# Design review: a nanobody against a Chloroflexota DUF6883 domain-containing protein

Target sequence: MRIIGEVVIPPDKLSRYLLVWRPKSDKSQFLAQAGFTTQNTTDLDRALRRLVIENDAIPDRRDEYGQFVQIEGLLTGPSATLHVVIVWIRPANDARFRFVTLKPAR

Starting nanobody sequence: EVQLVESGGGLVQAGGSLRLSCAASGSVFSIAKVGWYRQAPGKQRVVVASISRSGTAQYSNSVKGRFTISRDNAKNTVYLQMNSLKPEDTAVYYCWLWLGGDRRYWGQGTQVTVSS

Here is the predicted structure of the unmutated complex.
């Protein structure tokens, strides 16, 4: 299926989670390989939104929080291209898909 | 189980062209995203291109404009047309097929060597 309409990407997910080093489940070193840092969070936001536009969403599980979907694609950064899976949720009481996380495609 | 078989690799002069093919077994090809990775000697595998089940293609920066991915669902085959080849393109090229989640399958690889 395709996600239609705007998605929700909370700015703090980019600036305080994805791009900041963490002792567990760190995403920042992976994203830095493509040149994404806390100094270009708008570039990451734009790149994530392009993936939503360019790729089909694959239904995953549904639970009490909502419908999860995955988008797999090529995330193009300033210095390299990464192969990623992005996890989204459509909450039970909202029409908009919300960013959950990303991970390397394996 | 899905099996993937690459063909079309070889030795080519810089500036030349090659066309890779990858044939998939089974009935799942038409519903899958498919693509290519490559691994140069001493380096990690990196993504080259992908194409969705509906035909939308994506490319890494290093090959955009020179490589074209396409698919033929009737033949269960994905192609990579490689033009304007450079020595940097020398690698083992692997096709892959993705059905969502952890369901990803890899071919055995085909060698591409670009001489200067």
């Amino acid at each position: 299926m395709r996600i239609i309409g705007e998605v929700v990407i909370p700015p703090d997910k980019l600036s305080r989670y994805l791009l900041v080093w963490r002792p567990k489940s760190d995403k920042s070193q992976f994203l830095a390989q493509a040149g994404f840092t806390t100094q270009n969070t708008t570039d990451l936001d734009r790149a994530l939104r392009r993936l939503v536009i360019e790729n089909d969403a694959i239904p995953d599980r549904r639970d009490e929080y909502g419908q999860f979907v995955q988008i797999e694609g090529l995330l193009t950064g300033p210095s390299a291209t990464l192969h990623v899976v992005i996890v989204w949720i459509r909450p039970a009481n909202d029409a908009r898909f919300r960013f959950v996380t990303l991970k390397p495609a394996r | 189980e899905v099996q993937l078989v690459e063909s079309g690799g070889g030795l080519v002069q810089a500036g030349g062209s090659l066309r890779l093919s990858c044939a998939a077994s089974g009935s799942v090809f038409s519903i899958a995203k498919v693509g290519w990775y490559r691994q140069a000697p001493g380096k990690q595998r990196v993504v080259v291109a992908s194409i969705s089940r509906s035909g939308t293609a994506q490319y890494s920066n290093s090959v955009k404009g020179r490589f074209t991915i396409s698919r033929d669902n009737a033949k269960n085959t994905v192609y990579l047309q490689m033009n304007s080849l450079k020595p940097e393109d020398t690698a083992v090229y692997y096709c892959w097929l993705w059905l969502g989640g952890d369901r990803r399958y890899w071919g055995q690889g085909t060698q591409v060597t670009v001489s200067s």

The site on this DUF6883 protein centres on strands carrying I58, E72, L74, T81 and H83, bordered by R2, E54, N55 and R106. All structures and binding effects described here are computed, and none has been measured. Numbering is sequential along each chain and follows no antibody scheme.

The binder's framework supplies much of the starting interface: Y37 and V47 cover target H83, V47 also meets L74, and S60 and N61 engage T81. In the binder's loops, K33 and Q58 hydrogen-bond to target N55, W96 lies against H83, and W98 against I58 and E72. Binder K33 and R104 both form salt bridges with target E72.

Each variant is compared with the baseline, the best design up to that point. All mutations are in the binder.

## S50L

With S50L in CDR2, predicted affinity falls. The original serine only grazes target L74, and the leucine variant cannot be placed reliably on the target. Limited room is a possible cause, though no contacts are available to confirm it.

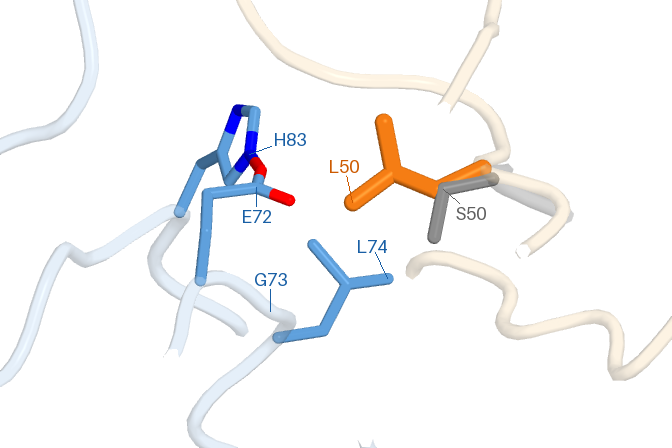
S50L is shown with the old side chain in gray, the new one in orange, and target E72, G73, L74 and H83 in blue. Throughout, dashed lines are the polar contacts of just the one model drawn; the description keeps to bonds found in a majority of the models.

## S50W

S50W lowers predicted affinity sharply. No dependable binding mode emerges, but the larger penalty for the larger residue suggests crowding near target L74. The baseline keeps serine.

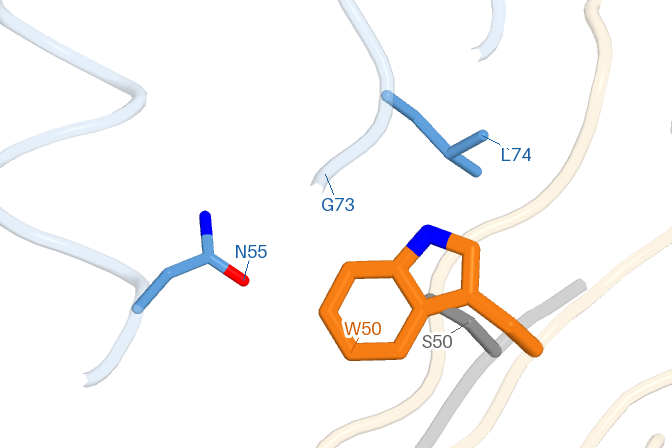
S50W is shown with target N55, G73 and L74.

## S54D

For S54D in CDR2, predicted affinity rises. Serine makes only glancing contact with target R2, whereas aspartate forms a salt bridge with it. Pairing opposite charges probably explains the gain, and this variant becomes the baseline.

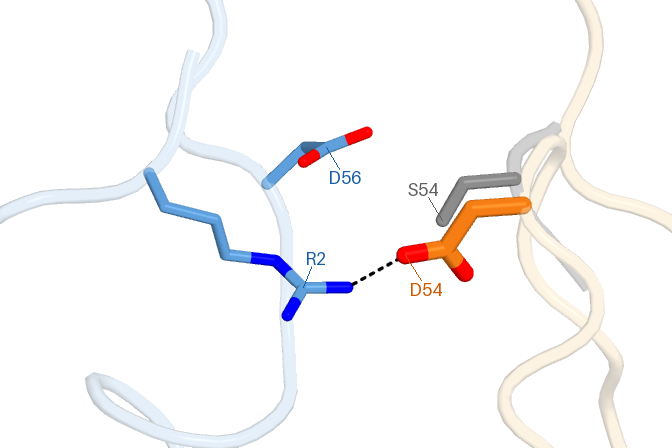
S54D appears with target R2 and D56.

## G100S and R104N

The CDR3 mutations G100S and R104N bring a large decrease in predicted affinity. In the baseline, binder G100 brushes target I58, while binder R104 pairs with E72 and hydrogen-bonds to the R106 backbone. The variant's placement is uncertain. Asparagine lacks arginine's charge and reach, a plausible cause, but this pair does not separate the mutations.

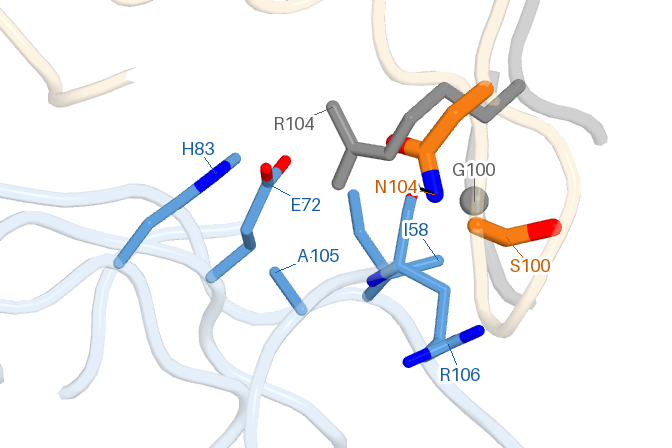
G100S and R104N are shown with target I58, E72, H83, A105 and R106.

## R53S and D54S

When R53S and D54S are combined in CDR2, predicted affinity falls steeply. Binder R53 only skims target D56 beforehand, while binder D54 holds the salt bridge to R2. The variant yields no trustworthy complex. Reverting the aspartate probably contributes, but the baseline contacts do not explain the size of the drop.

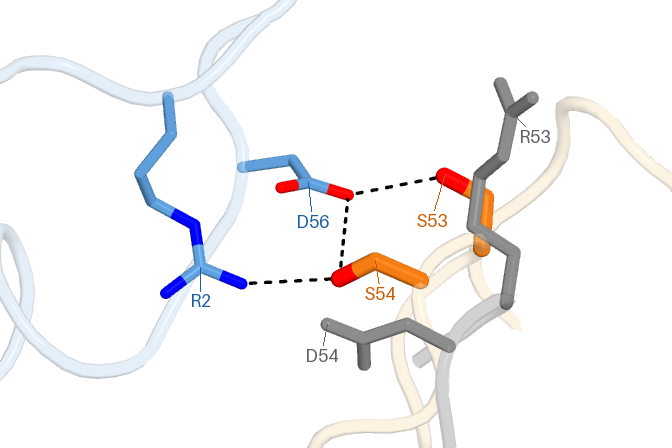
R53S and D54S appear with target R2 and D56.

## D54L

D54L decreases predicted affinity. The salt bridge to target R2 disappears, and leucine finds no lasting contact in exchange. This position appears to reward negative charge over hydrophobic bulk, so aspartate stays.

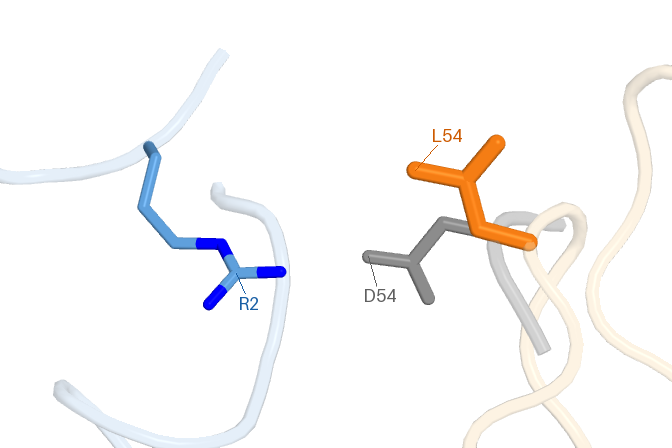
D54L is shown with target R2.

## T56Y

With T56Y in CDR2, predicted affinity falls. Threonine lightly touches target R2 and E54; tyrosine rests against E54, and the backbone of binder G101 gains a hydrogen bond to target Q70. However, binder D54 now lies near target D56, and repulsion between these acids may outweigh the added contacts.

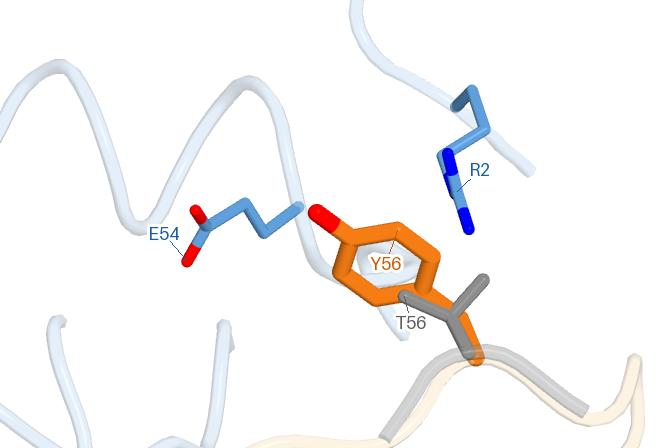
T56Y appears with target R2 and E54.

## Y59T and R104Y

Pairing Y59T in CDR2 with R104Y in CDR3 greatly decreases predicted affinity. Binder Y59 has only marginal contact with target L74 and T76, whereas R104 supplies a salt bridge to target E72. The variant has no reliable bound arrangement, and either mutation could be responsible.

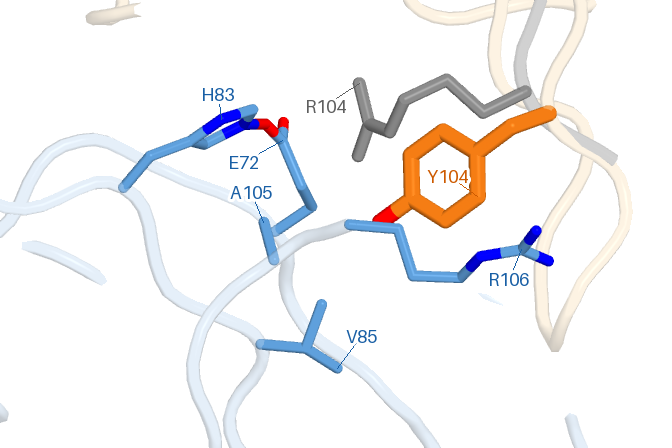
R104Y is shown with target E72, H83, V85, A105 and R106.

## R104Y

With R104Y alone, predicted affinity also falls sharply, again without a credible placement. This mutation is therefore sufficient for a large loss, probably because tyrosine cannot complement the charge of target E72. The effect of Y59T remains unresolved, and the baseline still carries only S54D.

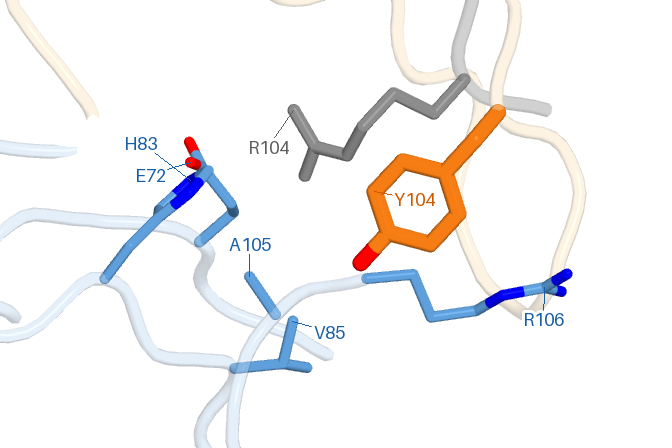
R104Y appears with target E72, H83, V85, A105 and R106.

## G101Q

G101Q in CDR3 increases predicted affinity. Glycine scarcely reaches target Q70, while glutamine hydrogen-bonds to the backbone of target P59. A side chain here seems to extend the interface onto a strand that glycine leaves largely unused. The mutation joins the baseline.

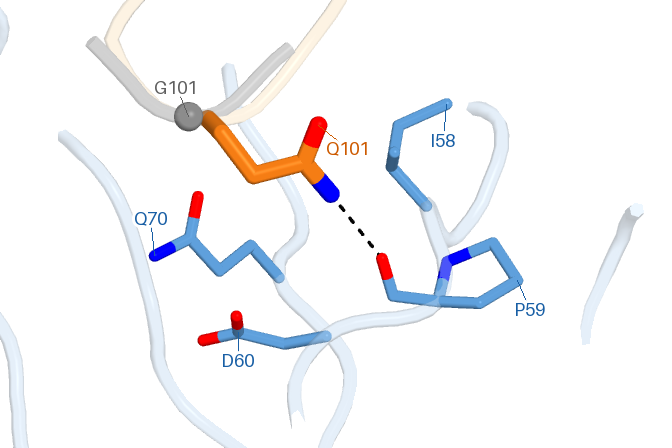
G101Q is shown with target I58, P59, D60 and Q70.

## W98K and Q101L

With W98K and Q101L together in CDR3, predicted affinity rises, and both carry forward. At binder position 98, tryptophan's packing against target I58 and E72 gives way to faint lysine contact with E72. At 101, leucine trades the backbone hydrogen bond for packing against target I58, D60 and Q70.

Elsewhere, binder Q58 gains packing against target E54, and binder K33 loses its salt bridge to E72. Leucine may take over the job of covering I58, but neither mutation can be credited alone.

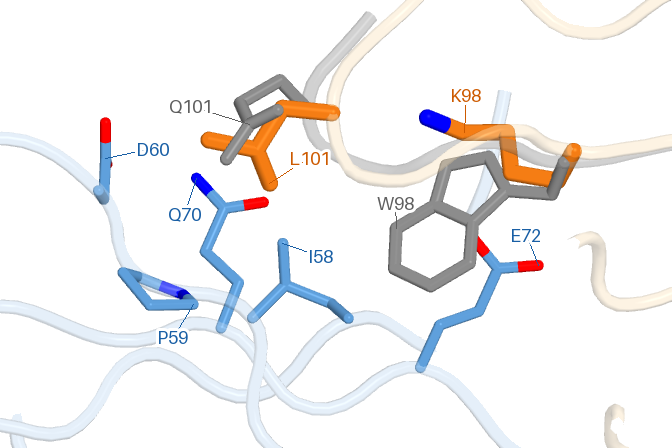
W98K and Q101L appear with target I58, P59, D60, Q70 and E72.

## S50L on the updated baseline

In this background, S50L causes a large fall in predicted affinity. Leucine presses against target G73, L74 and H83, where serine only grazes L74. Target E72 gains packing from binder W96 and a salt bridge from K98, but loses its bridge to R104. Binder T56 and Q58 also stop packing against target E54. The added bulk seems to shift the interface at the expense of more useful contacts.

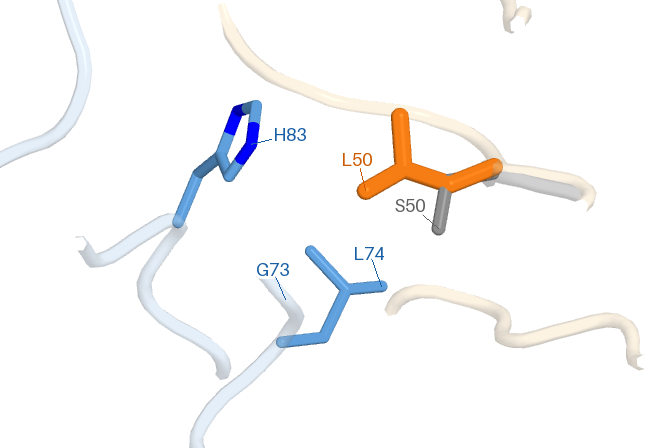
S50L is shown with target G73, L74 and H83.

## G100A

For G100A, predicted affinity decreases. Alanine, like glycine, hardly contacts target I58. Meanwhile, binder Q58 loses its packing against target E54, and binder K64 approaches the similarly charged target R50. Glycine may permit a loop shape that alanine disfavors, though the local contacts offer no explanation.

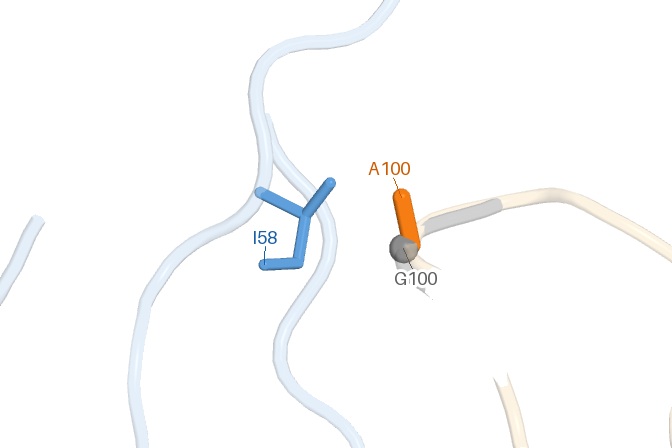
G100A appears with target I58.

## D54S and K98F

Combining D54S and K98F lowers predicted affinity. Phenylalanine sits against target E72 more fully than lysine does, and binder K33 regains its salt bridge there. However, serine gives up the bridge to target R2, binder T56 and Q58 lose packing against E54, and Q58 also loses it against L74. These CDR2 losses may dominate, so the effect of K98F alone is unknown.

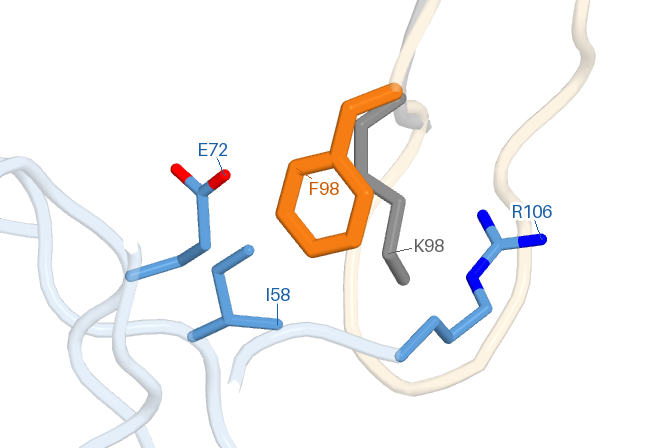
K98F is shown with target I58, E72 and R106.

## R104Y on the updated baseline

Here R104Y produces a steep decrease in predicted affinity. Tyrosine leans against target R106 but loses arginine's hydrogen bond to that backbone and its salt bridge to E72. Binder K98 gains packing against E72, while binder K64 nears the positive target R50. Aromatic packing appears to be a poor substitute for arginine's polar contacts.

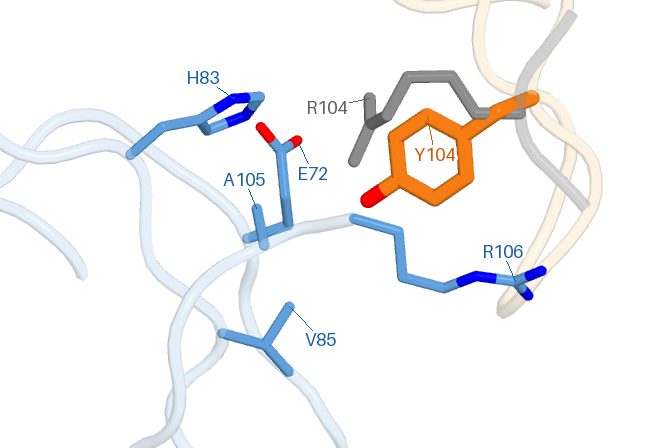
R104Y is drawn with target E72, H83, V85, A105 and R106.

## Q58G and W96S

With Q58G in CDR2 and W96S in CDR3, predicted affinity falls greatly, leaving the baseline unchanged. Glutamine fits against target E54 and L74 and hydrogen-bonds to N55 and the L74 backbone; glycine retains only a trace of contact with L74. Serine loses tryptophan's packing against target H83. A new salt bridge from binder K98 to target E72 evidently cannot compensate, although each mutation's share of the loss is unknown.

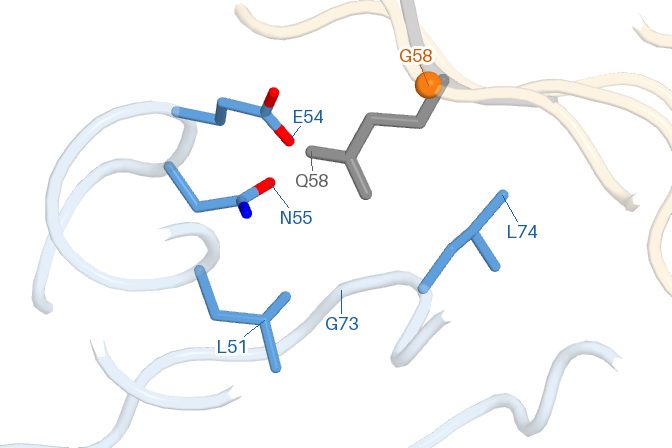
Q58G appears with target L51, E54, N55, G73 and L74.

## The final design: S54D, W98K and G101L

The best design carries these three mutations, and its predicted affinity is far higher than that of the starting nanobody. Its interface is modelled with confidence.

Final sequence: EVQLVESGGGLVQAGGSLRLSCAASGSVFSIAKVGWYRQAPGKQRVVVASISRDGTAQYSNSVKGRFTISRDNAKNTVYLQMNSLKPEDTAVYYCWLKLGLDRRYWGQGTQVTVSS

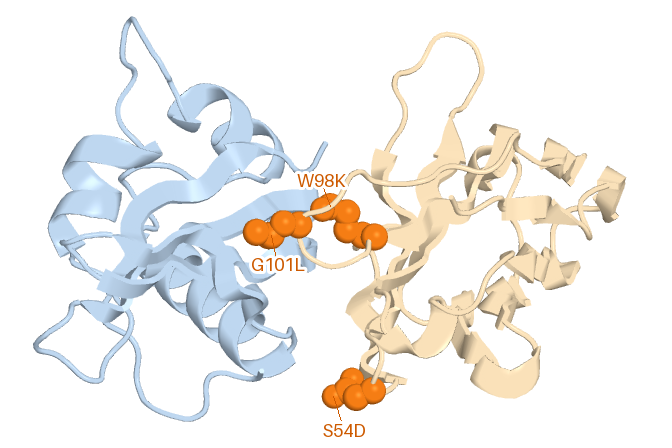
The final complex shows the target in pale blue and the binder in pale orange, with side chains that differ from the start as orange spheres.

## What this target wants from a binder

The predictions favor complementary charges around a packed centre: aspartate at binder position 54 for target R2, and arginine at 104 for target E72 and the R106 backbone. Every variant replacing that arginine has much lower predicted affinity. Binder position 101 benefits from a side chain reaching the target strand from I58 to D60, with leucine alongside K98 the best combination tried.

At the centre, the predictions favor keeping binder Q58 and W96, tested only together: an amide for target N55 and L74, and an aromatic ring for H83. Binder K33, Y37, V47, S60 and N61 also contribute contacts, but their alternatives are untested.

The predictions argue against bulk at binder position 50, tyrosine at 56 and replacing glycine at 100. Added packing tends to be a poor trade when it displaces existing contacts or brings like charges together.